The target was a GNAT-family acetyltransferase from Anaerostipes, or possibly one domain of it. Its binding site spanned helices, strands and loops, and mixed aromatic and aliphatic surfaces with charged side chains.

Target sequence: MEIRLLNEEDDIDAVCGIYAASWKSTYRGIIPQEFLDNIDKEKWREGIQNSELISLVMMNGEKMIGTASYCASRFISLKGFGEIVSLYLLPDYYGNGYGRQLLQAAVDGLAELGYTYVFLWVLEENMRARTFYEKFGFQNSGDCLTDHIGGKDLRELRYIYKIKSEV

Starting minibinder, 83 residues: GVEELKKELIELVRKDKSFSDSEYIIEYIQQKEEISKELLKNLIEEMKKGKTFEEALEIYKNMGEDAKELQTLLILSAFPSQQ

Structure prediction before any mutation:
């Protein structure tokens, strides 16, 4: 398995495909099914290609099986923090420690950019993701927001991680 | 004053169903020190005519730093919080 930065030669449709497959699997029963059945991947393509978003890909040989993205905080109140925006694997690759490796790579990428604090938002109802981040060392900060996705109001929780000093 | 304009624009943005995850756009409008009052007025006027936030912002996309930052945040709105 190799984790590296997305480059210009990579198939961007493969990245968007991982997003879509992970959304359909992870958010079944949380995000309205009609929205999940009609995902418009073009907005993801645009953001990956035309923004300050930094993307990592996880490769199994020539097959892209995972992706993560990060950037400087999108919130003024958290200026100076790094933000993990996405972390997805193809469902067939769950349960093998690959998610933790990908998360560590994203955290390391933010550390290389000079950040010492990292945050992310996770859907309150996504108990698997919340447990995953807590086991890695992220802590629920107590802050939340409401996002409108597919005609449903969904509560998201902010998780924060202090990057540990390396020896 | 400017605080009334911020509140008015934020209400319009919250009602806009054309995009998801508007909270960091709303936070920018609320929290940005010295946000352009002219930009706020212009965006409000266009949205009251029925334009989406994206359509209104496109008209004024070159109207200073605030417009450029809002455009960046709008592009990133395709990535709601960790899923």
């Amino acid at each position: 398995m190799e984790i590296r930065l997305l480059n210009e030669e990579d198939d961007i449709d493969a990245v968007c495909g991982i997003y879509a497959a992970s959304w359909k699997s992870t958010y079944r029963g949380i995000i309205p099914q009609e929205f999940l059945d009609n995902i418009d991947k073009e907005k993801w393509r645009e953001g990956i290609q035309n923004s300050e978003l930094i993307s990592l890909v996880m490769m199994n040989g020539e097959k892209m099986i995972g992706t993560a993205s990060y950037c400087a905080s999108r919130f003024i109140s958290l200026k100076g923090f790094g933000e993990i925006v996405s972390l997805y694997l193809l469902p067939d690759y769950y349960g093998n420690g690959y998610g933790r490796q990908l998360l560590q790579a994203a955290v390391d990428g933010l550390a290389e950019l000079g950040y010492t604090y990292v945050f992310l938002w996770v859907l309150e109802e996504n108990m698997r993701a919340r447990t995953f981040y807590e086991k890695f060392g992220f802590q629920n900060s107590g802050d939340c927001l409401t996002d409108h996705i597919g005609g449903k109001d969904l509560r998201e929780l902010r998780y924060i991680y202090k990057i540990k000093s390396e020896v | 004053g400017v605080e009334e304009l911020k509140k008015e624009l934020i209400e319009l943005v919250r009602k806009d169903k054309s995009f998801s995850d508007s909270e960091y756009i709303i936070e920018y409008i609320q929290q940005k020190e010295e946000i352009s009052k002219e930009l706020l007025k212009n965006l409000i006027e266009e949205m009251k005519k029925g334009k989406t936030f994206e359509e209104a912002l496109e008209i004024y996309k070159n109207m200073g730093e605030d417009a450029k930052e809002l455009q960046t945040l709008l592009i990133l709105s395709a990535f709601p919080s960790q899923q």

Binder residues are given here by position, and names such as R74 always denote the target's. The binder's second helix lay against the target loop from R74 to S77, its fifth helix also met R74, and its tail reached W23, W44 and Y88. All structures were modelled, and each edit's effect on binding was computed rather than measured. Every trial was compared with the parent sequence, the best design up to that point.

Trial 1 combined K to H at position 17 with E to L at position 27. The lysine had grazed H148, while the glutamate had packed against F75 and I76 and hydrogen-bonded to S77 and the loop's backbone. The pair was predicted to weaken binding greatly, and no reliable pose emerged. Leucine cannot make those side-chain hydrogen bonds, a plausible cause, although the edits were not separated.

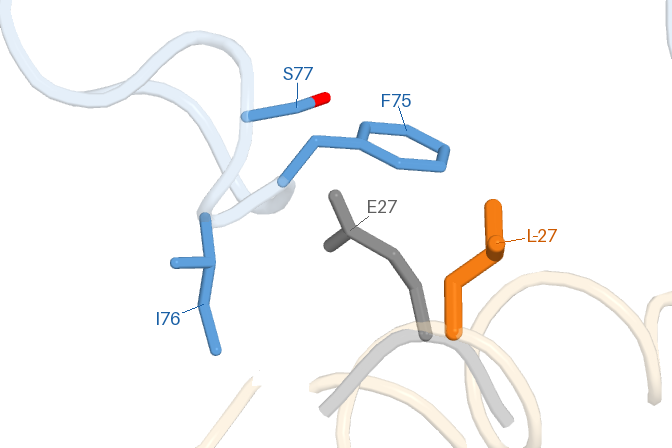
E to L at position 27, with the old side chain in gray, the new one in orange and target F75, I76 and S77 in blue. The close-ups each come from a single predicted structure, whose polar contacts are dashed; only those that persist from model to model count as bonds in the text.

Trial 2 made Y to L at position 28 and A to L at position 78. The tyrosine had rested on I76, and the alanine on K43, with its backbone bonded to W44. A much weaker binder was expected. It could not be placed with confidence, leaving the responsible edit unknown.

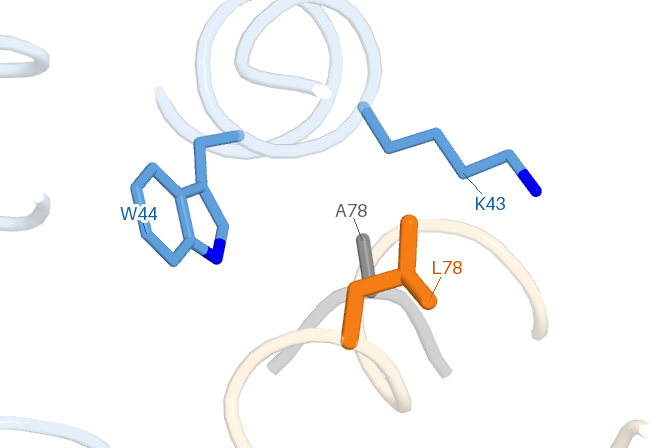
A to L at position 78, beside target K43 and W44.

In trial 3, I to K at position 75 replaced a side chain that skimmed E46, G47, N50 and S51. Predicted binding was essentially unchanged, and the parent sequence stayed. The lysine also made only glancing contacts, suggesting a tolerant position at the rim.

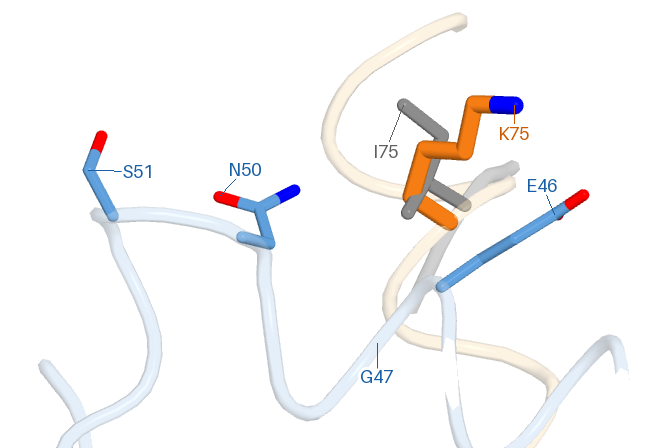
I to K at position 75, near target E46, G47, N50 and S51.

Trial 4 paired K to E at position 32 with L to Y at position 76. The lysine had brushed I76; the leucine had lain against S51 and R74, bonding to the latter through its backbone. The edits were predicted to weaken binding. No dependable pose was found, so crowding by the larger tyrosine remained a conjecture.

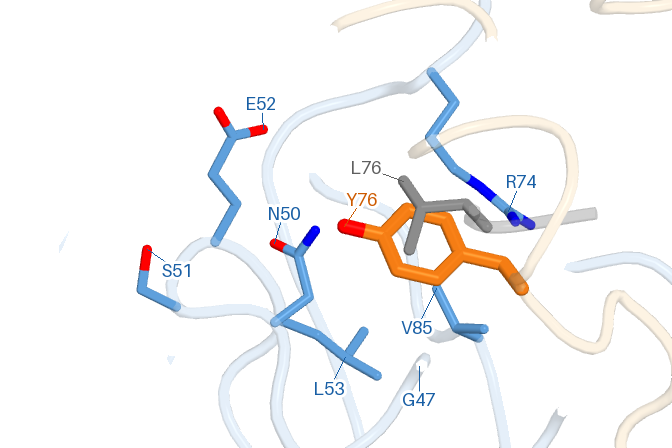
L to Y at position 76, among target G47, S51, L53 and R74.

Trial 5 introduced E to F at position 27, which had hydrogen-bonded to I76 and S77, and I to S at position 75, which had lightly touched the stretch around G47. The variant was expected to be a far weaker binder. Its placement was uncertain, but as in trial 1, losing the glutamate's hydrogen bonds was a likely cost.

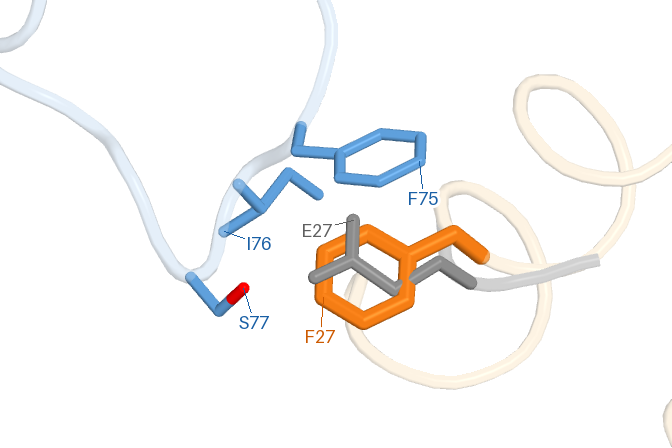
E to F at position 27, beside target F75, I76 and S77.

Trial 6 made P to K at position 80, where the tail's proline had leaned on W23. This edit was predicted to strengthen binding and entered the parent sequence. The lysine kept W23, reached I149 and formed salt bridges with D147 and E156, while its backbone bonded to Y88. Position 81 also gained a hydrogen bond to the backbone of W121. Proline restricts the chain and lacks an amide hydrogen, so its removal may have mattered more than the added charge.

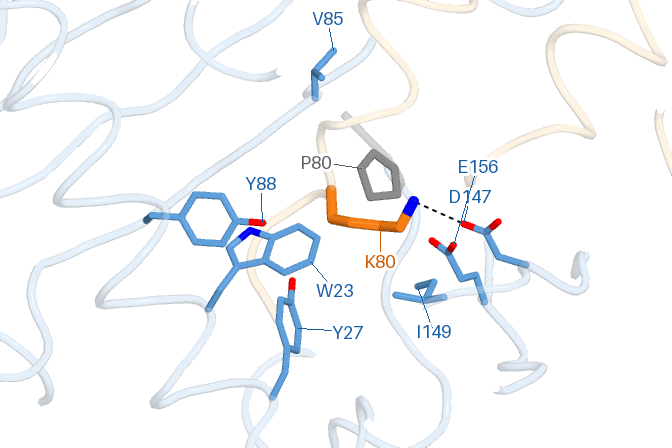
P to K at position 80, with target W23, Y88, D147, I149 and E156.

In trial 7, F to D at position 79 replaced a ring nestled among Y19, W44, G47, I48, L53 and V85. Binding was predicted to stay about the same, and the edit was not kept. The aspartate merely grazed K43. The contacts did not explain why so much hydrophobic packing could be lost at no apparent cost.

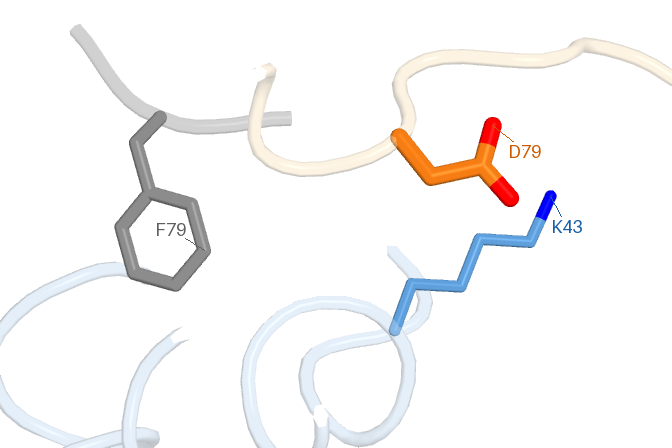
F to D at position 79, near target K43, with the old binder laid onto the new pose.

Trial 8 joined D to N at position 21 with L to M at position 76. The aspartate had sat near the acidic D147 and E156, and the leucine against G47, L53 and R74. Predicted binding held level, and neither edit was retained. Asparagine removed the like-charge pairing and kept a backbone bond to D147, while methionine preserved the L53 and R74 contacts. Both were probably conservative replacements.

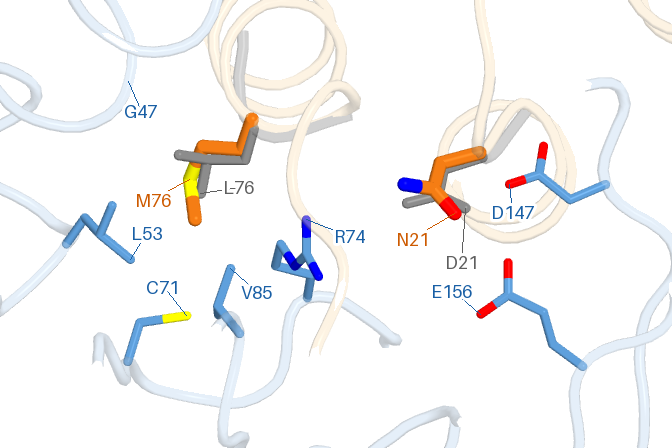
L to M at position 76 and D to N at position 21, with target L53, R74, D147 and E156.

Trial 9 tested Q to M at position 82, a tail residue resting on Y88. The variant was expected to bind about as well as the parent sequence, which stood. Methionine added contacts with Y27 and V122, but packing so near the chain's end may have been worth little.

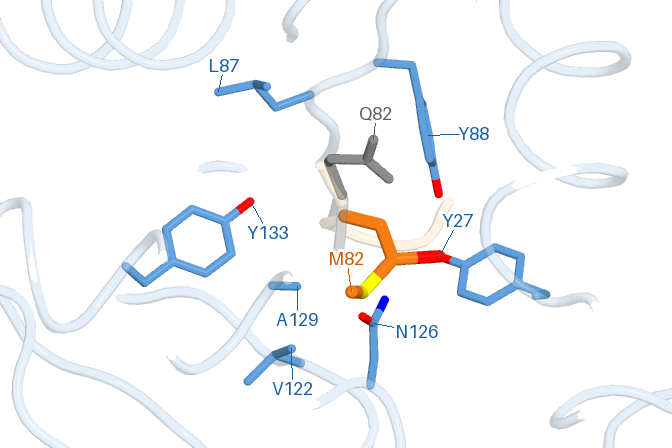
Q to M at position 82, with target Y27, Y88 and V122.

Trial 10 made Y to D at position 24 and E to Y at position 27. The tyrosine had covered R74 and F75 and hydrogen-bonded to R74, E83 and W121; the glutamate had held I76 and S77. Binding was predicted to weaken sharply. No trustworthy pose resulted, perhaps because the second helix had lost both attachments to the target loop.

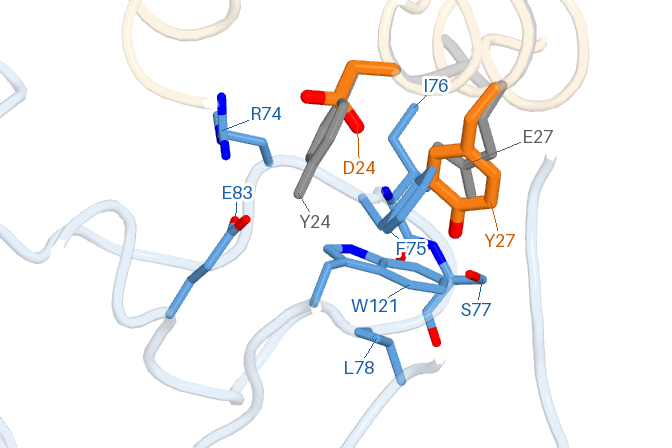
Y to D at position 24 and E to Y at position 27, laid onto the earlier design's pose beside target R74, F75, I76 and S77.

Trial 11 combined Y to K at position 24 with L to D at position 73, both of which had packed against R74. A much weaker binder was expected. The lysine still lay along R74 and F75 but lacked the tyrosine's hydrogen bonds, and the aspartate scarcely reached R74. That arginine seemed better served by uncharged packing partners, though either edit could have dominated.

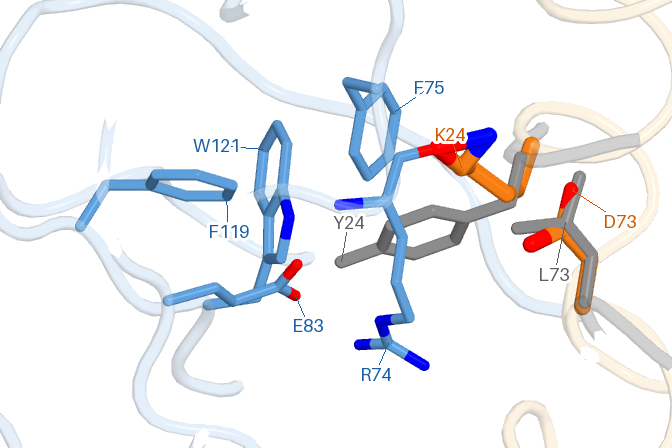
Y to K at position 24 and L to D at position 73, with target R74, F75, E83 and W121.

Trial 12 brought S to I at position 20 and D to G at position 21, both in a loop. The serine had skimmed D147, H148 and I149, and the aspartate had lain close to D147 and E156. Together they were predicted to strengthen binding, and both were carried forward. Isoleucine settled against F35 and I149, while glycine kept the backbone bond to D147. Hydrophobic burial, relief of charge repulsion or both could have accounted for the gain.

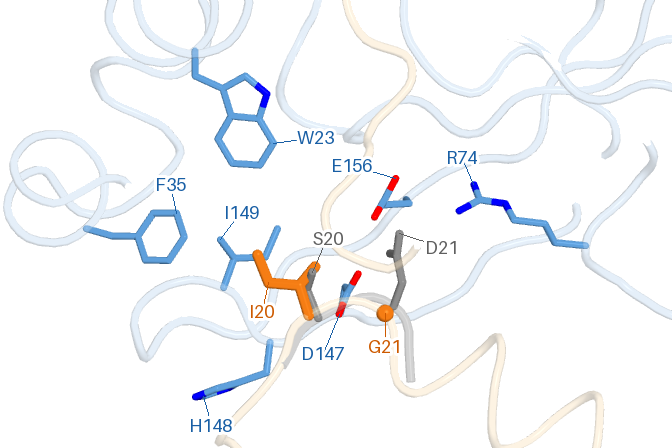
S to I at position 20 and D to G at position 21, with target F35, D147, I149 and E156.

Trial 13 paired E to L at position 23, which had contacted L145, with K to E at position 32, which now rested on I76. The result was expected to be a weaker binder. Leucine spread onto F75, W121, D147 and E156, but the new glutamate largely left I76, and position 24 lost its hydrogen bond to W121. The added packing may have come at its neighbours' expense.

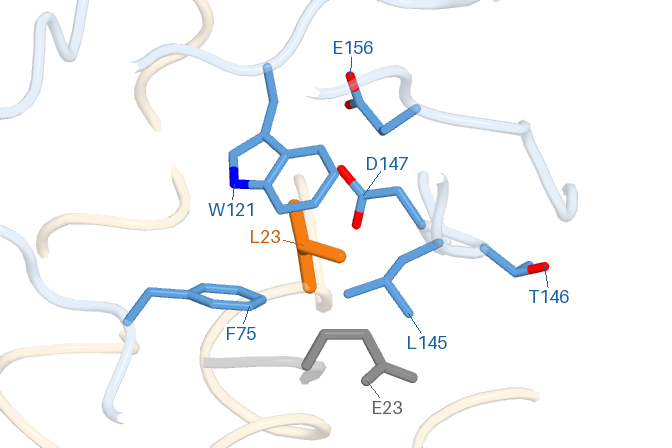
E to L at position 23, among target F75, W121, L145 and D147.

In trial 14, K to S at position 80 replaced the lysine that touched W23 and paired with D147 and E156. No appreciable change in binding was predicted, and lysine stayed. Serine gave up the salt bridges, but its backbone bonded to V85 and Y88, supporting the idea that the main chain mattered more here than charge.

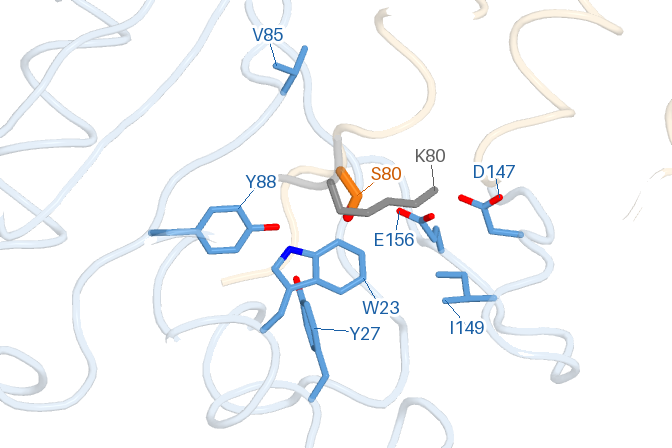
K to S at position 80, with target W23, V85, Y88, D147 and E156.

Trial 15 made E to S at position 23, beside L145, and L to V at position 76, which had contacted G47, L53 and R74. These edits were predicted to weaken binding. Serine kept L145 and bonded to the backbone of T146, whereas valine retained only R74. Valine's shorter reach was a plausible cause, though it was not tested alone.

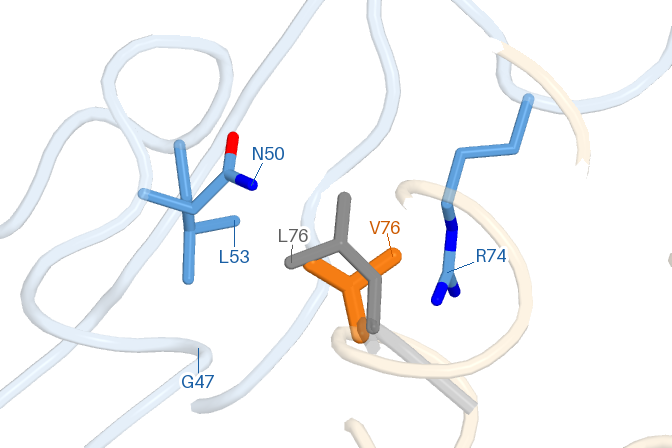
L to V at position 76, with target G47, L53 and R74.

Trial 16 introduced E to R at position 69, which had no lasting target contact, and A to I at position 78, which had touched K43 and bonded to W44 through its backbone. The variant was expected to be a stronger binder and became the parent sequence. Arginine formed a salt bridge with E52, and isoleucine fitted against W23, K43 and W44. Either the charge pairing or the covering of the tryptophans might have supplied the benefit.

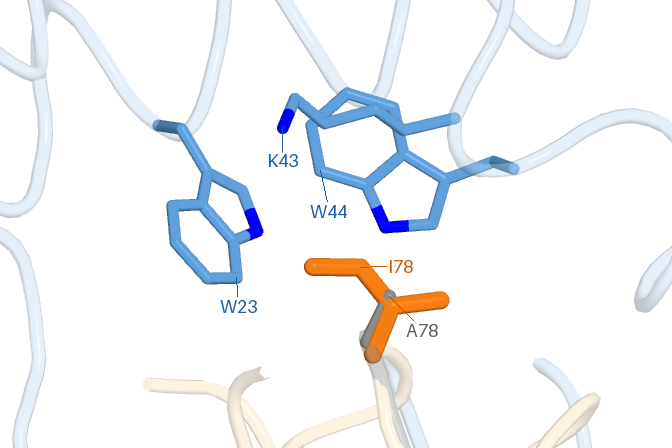
A to I at position 78, with target W23, K43 and W44.

Trial 17 combined L to E at position 73 with L to K at position 76. Both leucines had flanked R74, the second also meeting G47 and L53. Binding was predicted to weaken severely. Both replacements still contacted R74, so the penalty may have come from partly burying charges without forming salt bridges to the target.

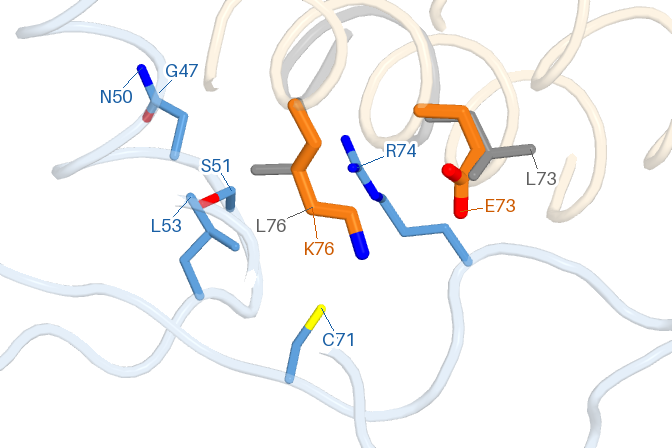
L to K at position 76 and L to E at position 73, with target S51, L53 and R74.

Trial 18 made I to T at position 75, then resting on E46, and K to F at position 80, which had engaged W23, D147 and E156. Predicted binding was about equal, and neither edit was adopted. Threonine hydrogen-bonded to E46. Phenylalanine packed among W23, Y27, L123 and I149, with backbone bonds to V85 and Y88, possibly offsetting the lost salt bridges.

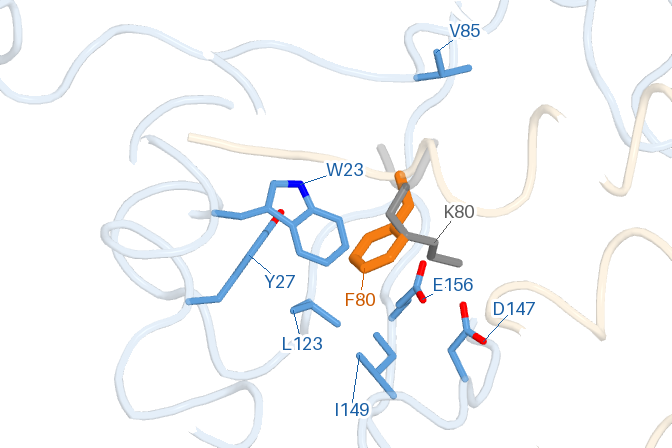
K to F at position 80, among target W23, Y27, L123 and I149.

The best design overall carried the edits of trials 6, 12 and 16. It had a confidently modelled interface and was expected to be a far stronger binder than the starting design.

Final sequence: GVEELKKELIELVRKDKSFIGSEYIIEYIQQKEEISKELLKNLIEEMKKGKTFEEALEIYKNMGEDAKRLQTLLILSIFKSQQ

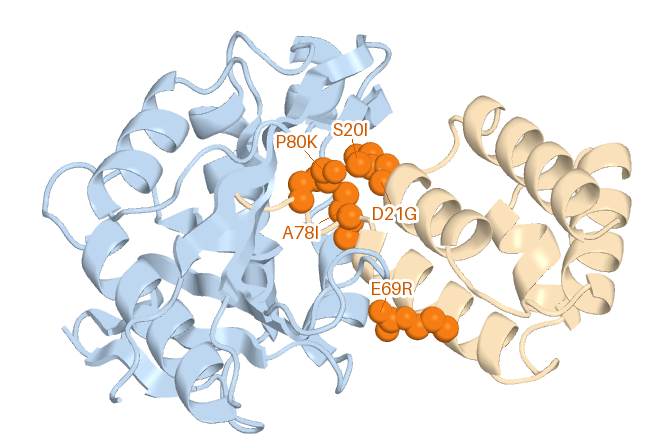
The whole final complex, with the target in pale blue, the binder in pale orange and side chains that differ from the start as orange spheres.

The predictions favored a binder that held the target loop from R74 to S77 with a hydrogen-bonding tyrosine at position 24, glutamate at position 27 and leucines at positions 73 and 76, with methionine tolerated at the latter. They also favored isoleucine at position 20, against F35 and I149, together with glycine at position 21, and isoleucine at position 78, against W23 and W44, together with arginine at position 69, opposite E52. Position 80 accepted lysine, serine or phenylalanine, while positions 75, 79 and 82 tolerated the replacements tried.

The choices to avoid, by these predictions, were proline at position 80, loss of the hydrogen-bonding side chains at positions 24 and 27, charge at positions 73 and 76, and a shorter or aromatic residue at position 76. Edits at positions 17, 23, 28 and 32, and leucine at position 78, also appeared only in variants expected to bind more weakly. Apart from the proline, these cautions rested on paired edits, so they applied most firmly to the combinations tried.